# Swapping residues in a minibinder against a Kushneria DUF3253 protein

The binder covers a patch of helices, loops and a short stretch of strand on a DUF3253 domain-containing protein from Kushneria. Arginines are plentiful here, alongside prolines, a cysteine and a tryptophan. The binder is a helical miniprotein of 76 residues. All structures and binding changes below come from computation, not measurement.

Target sequence: MSDVSEHAIADTLMALAHRRGRDKSFCPSEAARTLFDESHWREHMADVRQVAADLARQGRLDMLSRGSLLSPDVAHSGPIRLRLC

Starting binder: NLPTREEIIETLVQEALDFYKEEGGPVTREEALDFIYEAYDAHPGYGLDLPEEEIEEIVQEALRRYLEKAAELENQ

Predicted structure:
């Protein structure tokens, strides 16, 4: 993943997080659907999730599963949500 | 064993209902749709090679069933 794509994904994730505020969460796939074409966004989800985890490591986002905080360093499966710290 | 289309839909509906409970009430249609897209993408072993149109049909049917069930819960 290029630095340009990484920055675009991060900017989109943070814009969504700020729009929702600290009281609401959102899904990583919303960033992909915002940034990429409707027919191509799924192929970018690994990159989007990696950037989301990086932002969580930096303390900028919380990662959540079923309302519980997730560590960005631990493998997990199933849907997650993101929220502004 | 690969899940059937119906099994995929029912799993997505249940996960959306669990999300509804986590949020403490109804969420917007858009929020539910966003979650259902995320749930589909997050499950390994769903037919990942399915055409985009078939994935969309599965997601939209899950959303339709979720909204019907969520409306029933609101009326209880």
């Amino acid at each position: 993943m290029s630095d340009v794509s990484e920055h675009a994904i991060a900017d989109t994730l943070m814009a969504l997080a700020h729009r929702r505020g600290r009281d609401k969460s959102f899904c990583p796939s919303e960033a992909a659907r915002t940034l990429f074409d409707e027919s191509h966004w799924r192929e970018h989800m690994a990159d989007v999730r990696q950037v989301a985890a990086d932002l969580a490591r930096q303390g900028r986002l919380d990662m959540l599963s079923r309302g519980s905080l997730l560590s960005p360093d631990v493998a997990h499966s199933g849907p997650i949500r993101l929220r502004l710290c | 064993n690969l899940p059937t289309r119906e099994e995929i839909i029912e799993t997505l509906v249940q996960e959306a209902l669990d999300f509804y409970k986590e949020e403490g009430g109804p969420v917007t249609r858009e929020e539910a749709l966003d979650f259902i897209y995320e749930a589909y993408d997050a499950h390994p072993g769903y037919g990942l090679d399915l055409p985009e149109e078939e994935i969309e049909e599965i997601v939209q049917e899950a959303l339709r069933r979720y909204l019907e069930k969520a409306a029933e819960l609101e009326n209880q």

Every swap is in the binder, and each design is built on and compared with the best design so far, initially the starting binder.

## Design 1: Y37R

How is binding affected by Y37R?

Prediction: negatively, so the swap is dropped. In the binder's second helix, Y37 rests against target R33 and W41. With arginine there, no reliable bound arrangement emerges. Losing the ring and placing a positive charge near R33 may both hurt.

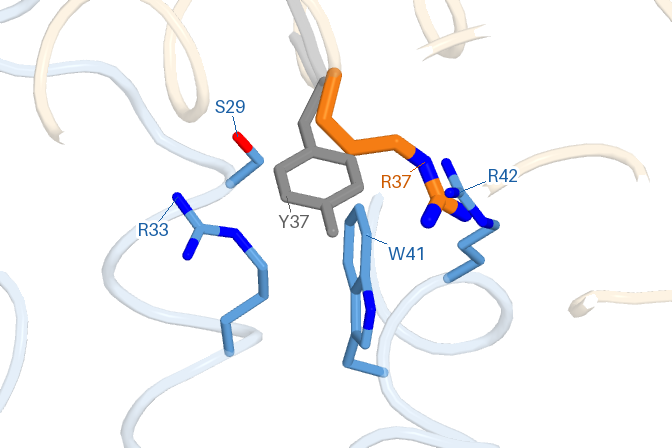
Y37R laid onto the earlier design's pose near target S29, R33, W41 and R42, with the old side chain gray, the new one orange and target residues blue. Here and below, any dashes link polar atoms that lie close in one sampled model; the description keeps to bonds found in a majority of the models.

## Design 2: F35D

Does F35D leave the target bound more firmly than the best design so far does?

Prediction: no, less firmly. Binder F35, also in the second helix, covers target C27 and P79. Aspartate is short and charged, probably a poor match for these nonpolar partners, and the complex becomes uncertain. F35 stays.

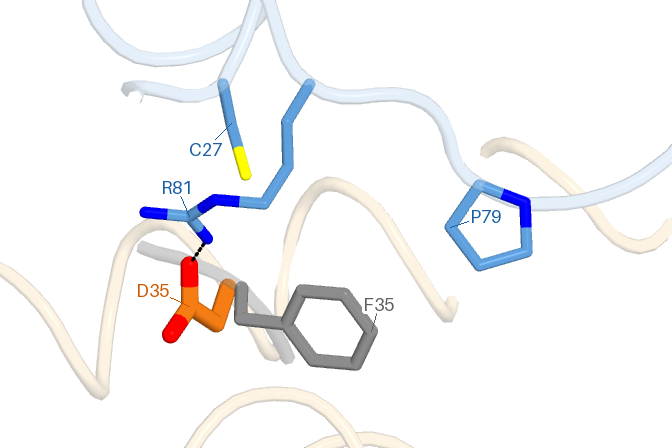
F35D with target C27, P79 and R81.

## Design 3: A42D and I55K

Suppose we introduce A42D and I55K. What happens to binding?

Prediction: binding decreases sharply, and neither swap is kept. Binder A42 in the second helix nestles against target G78 and P79, while I55 in the third leans on target R42. The variant cannot be placed with confidence. Aspartate may crowd the loop and lysine may repel R42, but their effects cannot be separated.

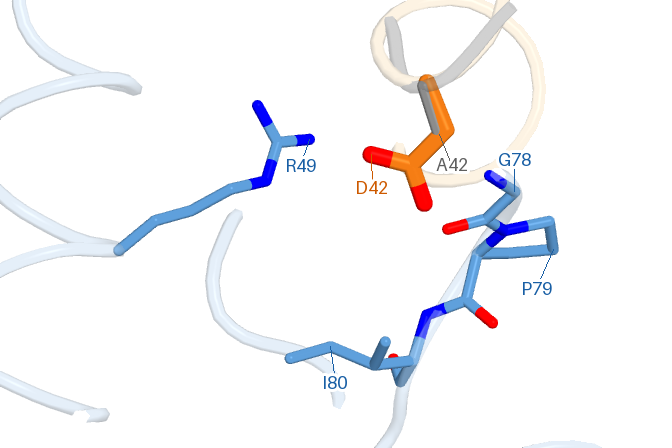
A42D laid onto the earlier design's pose, with target R49, G78, P79 and I80.

## Design 4: E31Y and A39I

Does combining E31Y with A39I raise, lower or preserve binding?

Prediction: it lowers it greatly, so both are discarded. In the second helix, binder E31 forms a salt bridge with target K24, and A39 touches target P79. The swaps remove a charge and add bulk at a close contact. Either could explain why no dependable complex appears.

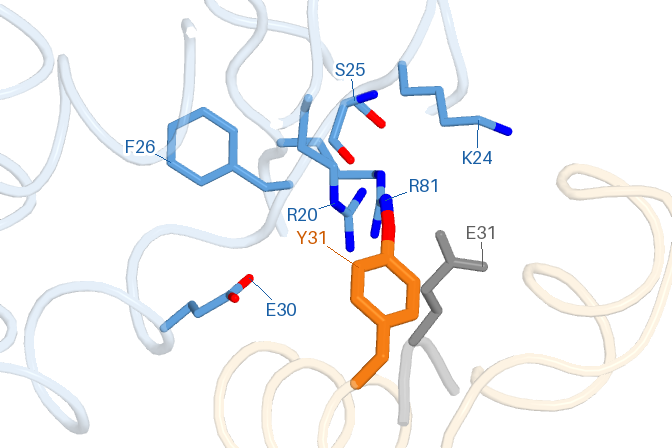
E31Y with target R20, K24, S25, F26, E30 and R81.

## Design 5: E52P and I55L

Do E52P and I55L together compromise binding?

Prediction: yes, binding is compromised, and the pair is dropped. Both sit in the third helix. Leucine keeps isoleucine's contact with target R42, but proline gives up E52's salt bridge to it and may strain the helix.

Salt bridges appear elsewhere, from binder E30, E31 and D41 to target R33, R20 and R42, respectively. Meanwhile binder Y37 leaves R33, D41 leaves target M45, and E38 loses a hydrogen bond to target S29. The new charge pairs apparently do not compensate.

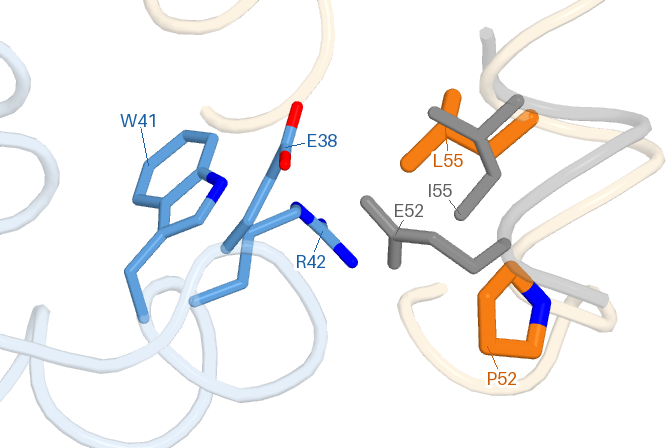
I55L and E52P with the target's E38, W41 and R42.

## Design 6: E22L

You are deciding whether to order the E22L variant. Should it bind better or worse than the best design so far?

Prediction: worse, so E22 stays. This first-helix position lies against target R66 with either side chain, and the variant adds a salt bridge from binder E31 to target R20. These contacts do not explain the drop, though an acid may simply suit the positive surroundings better.

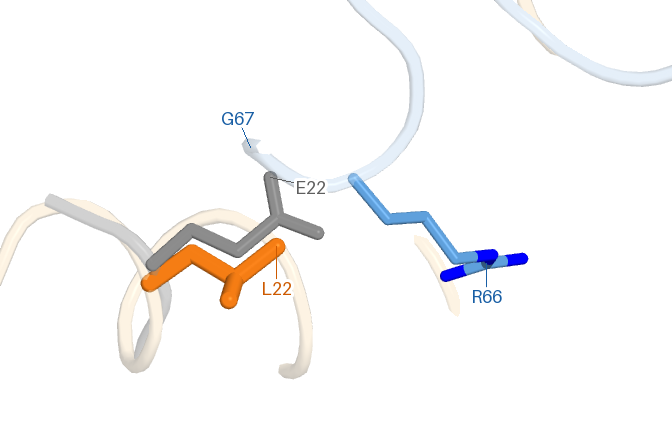
E22L with target R66 and G67.

## Design 7: A42P

What effect does A42P have on binding?

Prediction: a strongly negative one, and alanine is retained. Binder A42 fits against target G78 and P79, whereas the proline variant has no convincing bound position. Proline lacks the backbone hydrogen that a helix normally needs, so it may distort this close fit.

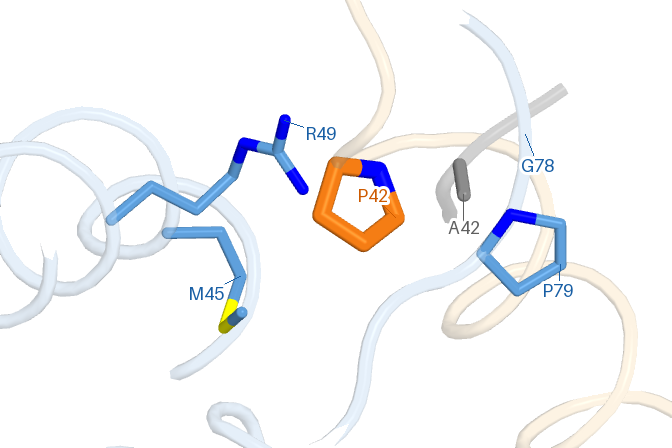
A42P with target M45, R49, G78 and P79.

## Design 8: E52Q

Is the target held more firmly with E52Q?

Prediction: no, less firmly, and the swap is dropped. Glutamine has nearly glutamate's shape but cannot make the salt bridge from binder E52 to target R42. The complex becomes uncertain, which suggests that the charge itself matters.

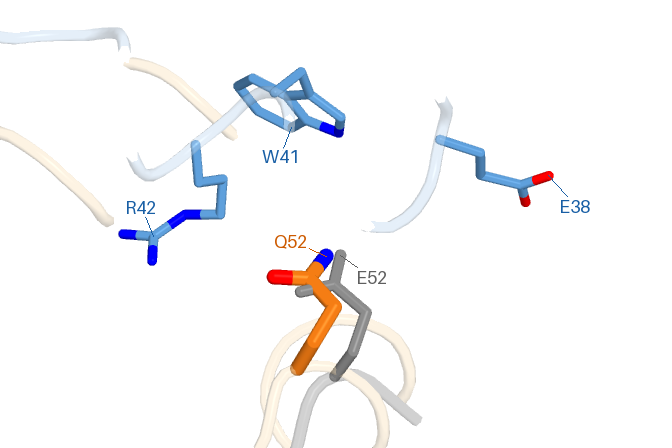
E52Q with the target's E38, W41 and R42.

## Design 9: E38F

If we introduce E38F, what happens to binding?

Prediction: it decreases steeply, so E38 remains. This second-helix glutamate lies against target C27, P28 and P79, hydrogen bonds to the side chain and backbone of S29, and pairs with R49. Phenylalanine cannot supply those polar interactions, probably the reason no trustworthy complex results.

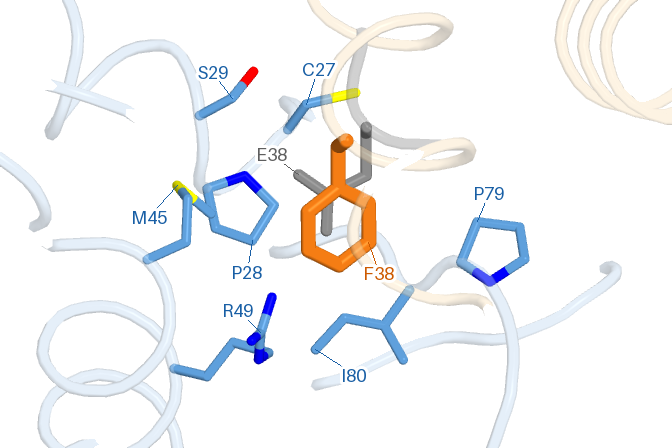
E38F with target C27, P28, S29, M45, R49, P79 and I80.

## Design 10: E31F

Will E31F raise, lower or preserve binding?

Prediction: it lowers it greatly and is discarded. Phenylalanine cannot replace the salt bridge from binder E31 to target K24, and the binder's placement becomes unclear. An aromatic here is costly even without A39I, suggesting that this site prefers an acid.

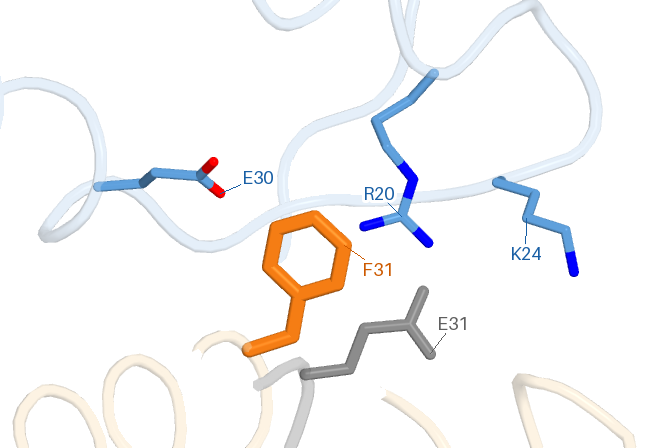
E31F with target R20, K24 and E30.

## Design 11: Y37R and A42D

Is binding compromised by pairing Y37R with A42D?

Prediction: yes, severely, and neither is kept. Charges replace the binder's ring against target R33 and W41 and its methyl group against target G78 and P79. No reliable complex emerges. Y37R alone cost less, so A42D probably adds damage.

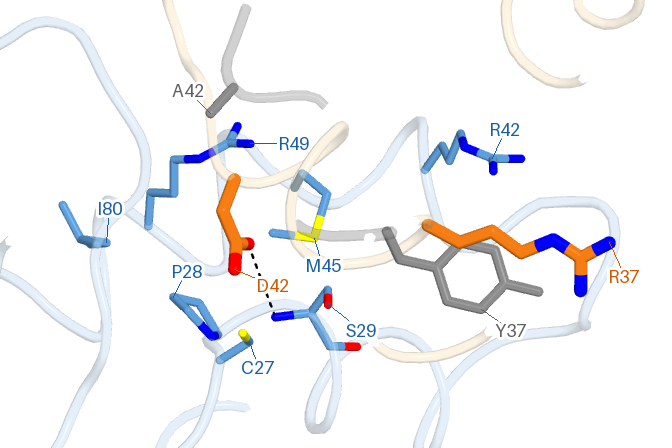
A42D and Y37R with target C27, P28, S29, R42, M45, R49 and I80.

## Design 12: E52T

Before ordering E52T, should you expect better or worse binding than from the best design so far?

Prediction: worse, so E52 stays. Threonine is short and neutral, unable to form glutamate's salt bridge with target R42, and the bound arrangement is doubtful. Proline, glutamine and threonine all lack the negative charge, the likeliest common explanation.

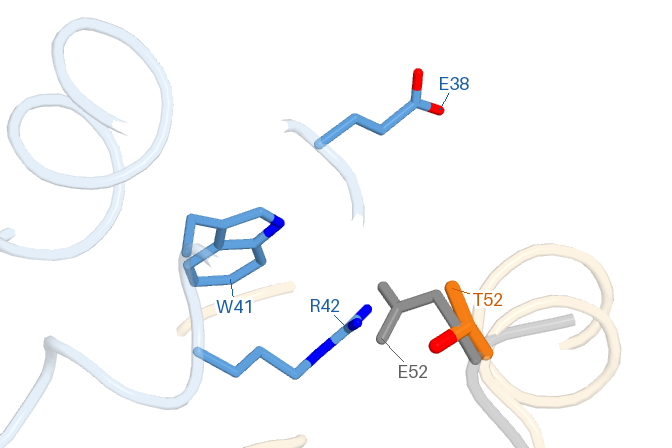
E52T with the target's E38, W41 and R42.

## Design 13: E15Y

How does E15Y affect binding?

Prediction: positively, and this becomes the best design so far. Binder E15, in the first helix, only grazes target P79, whereas tyrosine settles against it. Aromatic rings often stack well on proline, so the added nonpolar contact plausibly explains the gain.

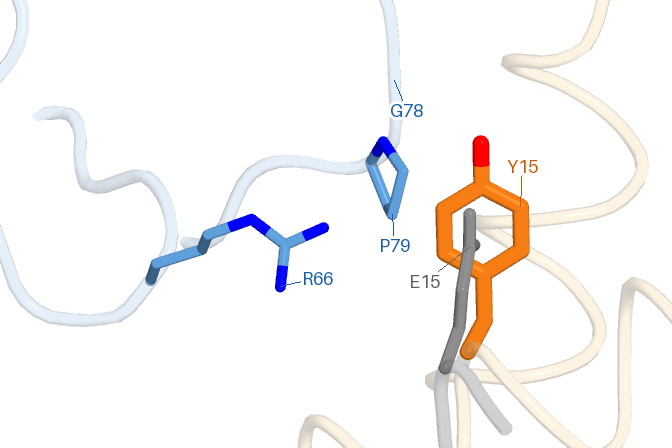
E15Y with target R66, G78 and P79.

## Design 14: Y37F

With Y15 in place, does Y37F hold the target more firmly?

Prediction: no, far less firmly, and Y37 stays. Phenylalanine still meets target R33 and W41, but other contacts shift. Binder E38 loses target C27 and its hydrogen bond to the S29 backbone, and binder E22 loses a salt bridge to target R66. Binder E31 and D41 gain salt bridges to target R20 and R42, and the D34 backbone bonds to S29.

Tyrosine's hydroxyl may help seat the helix, although no direct bond from it accounts for so large a drop.

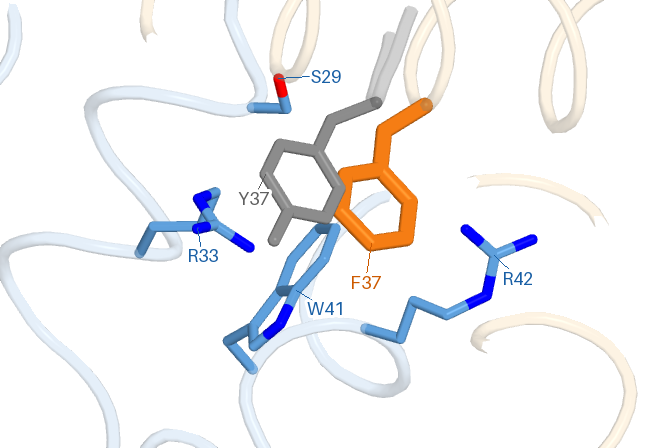
Y37F with target S29, R33, W41 and R42.

## Design 15: E38A

Say we introduce E38A. What becomes of binding?

Prediction: it decreases sharply, so the swap is dropped. Alanine cannot reproduce glutamate's bonds to target S29 and R49 and offers little surface to C27, P28 and P79. The complex is again uncertain. With both a large and a small nonpolar replacement faring badly, the carboxylate looks central.

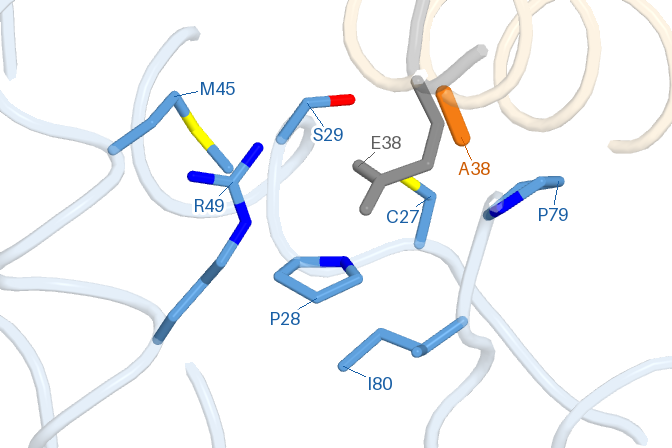
E38A with target C27, P28, S29, M45, R49, P79 and I80.

## Design 16: D18A and I55V

Do D18A and I55V raise, lower or preserve binding?

Prediction: they lower it greatly, and both are discarded. Binder D18 in the first helix forms a salt bridge with target R66, while alanine makes no lasting contact. V55 still touches target R42. Binder E38 loses a hydrogen bond to target S29 as the D34 backbone gains one. The missing charge may matter, but neither swap is tested alone.

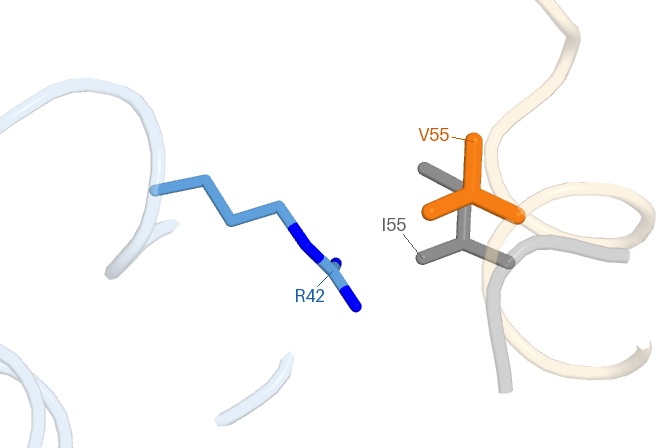
I55V with target R42.

## Design 17: L33I and I55V

Does L33I with I55V compromise binding?

Prediction: yes, badly, so the E15Y design stands. Binder position 33, in the second helix, has no lasting target contact with either residue, and V55 now only brushes target R42. Binder E38 loses its hydrogen bonds to target S29, which the D34 backbone engages instead, and D41 trades target M45 for a salt bridge with R42.

These branched side chains may shift the helices. I55V is shared with the previous design, making it a suspect without isolating it.

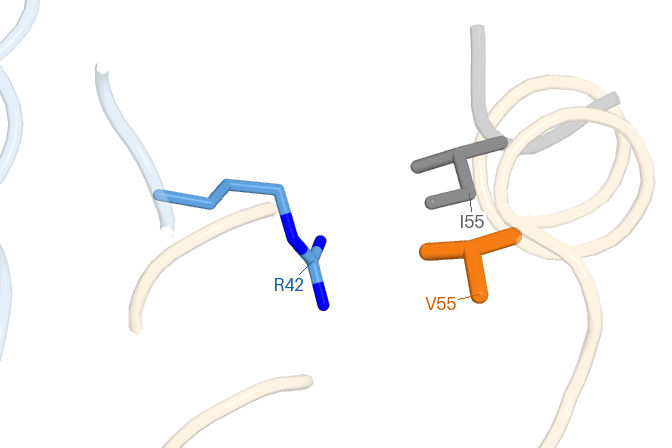
I55V with target R42.

## Design 18: F19Y and D34P

Would you order F19Y with D34P expecting better or worse binding than from the best design so far?

Prediction: far better, and both swaps are carried forward. In the first helix, Y19 keeps phenylalanine's contact with target R81 and adds a hydrogen bond to the target S25 backbone. In the second, D34 paired with target R33 but sat near the like-charged target E30. Proline gives up that pairing, removes the repulsion and fits against target C27, S29 and E30.

Binder E23 also gains hydrogen bonds to S25, and E22 moves its salt bridge from target R66 to R81. Binder Y37 leaves R33, and D41 leaves target M45. Either swap, or both, could drive the gain.

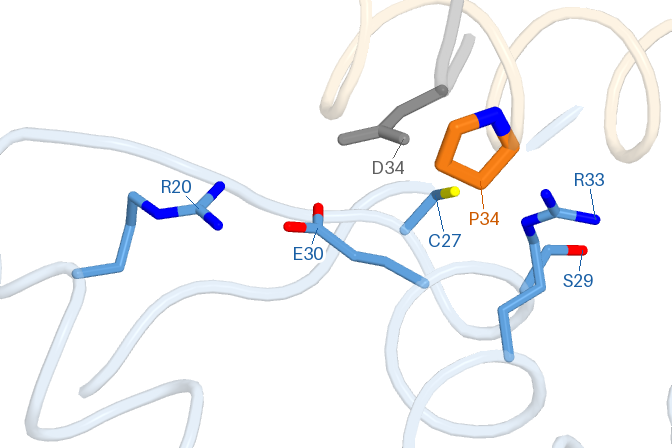
D34P with target R20, C27, S29, E30 and R33.

## Design 19: Y19M and I55W

How is binding affected by Y19M with I55W?

Prediction: very negatively, and neither is kept. Methionine lacks the ring that meets target R81 and the hydroxyl that can bond to target S25. Tryptophan adds bulk where binder I55 now only skims target R42. No dependable complex appears, and the blame cannot be divided.

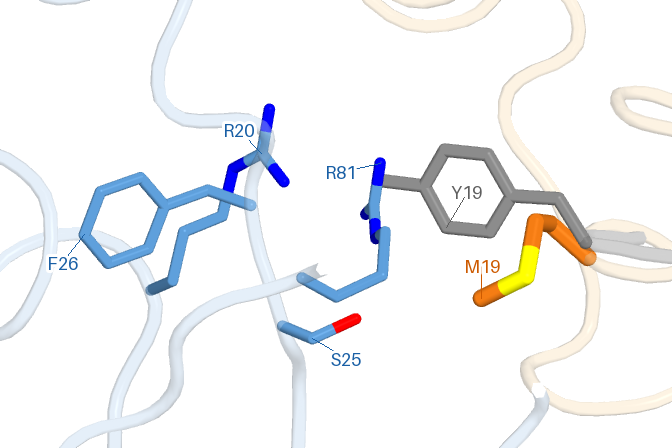
Y19M with target R20, S25, F26 and R81.

## The best design overall

Design 18 carries E15Y, F19Y and D34P. It is predicted to bind far better than the starting binder, with a confidently modelled interface.

Final binder: NLPTREEIIETLVQYALDYYKEEGGPVTREEALPFIYEAYDAHPGYGLDLPEEEIEEIVQEALRRYLEKAAELENQ

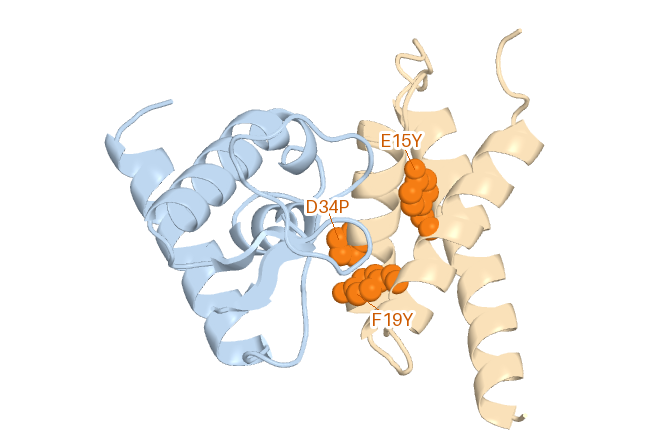
The whole final complex, with the target pale blue, the binder pale orange and side chains that differ from the start as orange spheres.

## What this target wants from a binder

The predictions favor a second helix anchored by glutamate at binder position 38, bonding to target S29 and R49. Around it, they favor F35 over target C27 and P79, tyrosine specifically at 37 beside target W41 and R42, and alanine at 42 against target G78 and P79. Alanine also suits 39, though it was never changed alone.

In the first helix, the predictions favor Y15 against target P79 and Y19 reaching target S25 and R81. The latter is supported only together with P34, which avoids a like charge beside target E30.

The target's positive residues call for acids on the binder: E22 near R66 and R81, E31 by R20 and K24, D41 by R42 and R49, and E52 by R42. D18 and I55 are reasonable to keep, although their evidence comes from paired swaps.

The predictions argue against neutralizing binder positions 22, 31, 38 or 52, putting aspartate at 35 or arginine at 37, removing Y37's hydroxyl, and placing proline or aspartate at 42. Extra salt bridges offer little reassurance when E38's hydrogen bonds to target S29 are disturbed.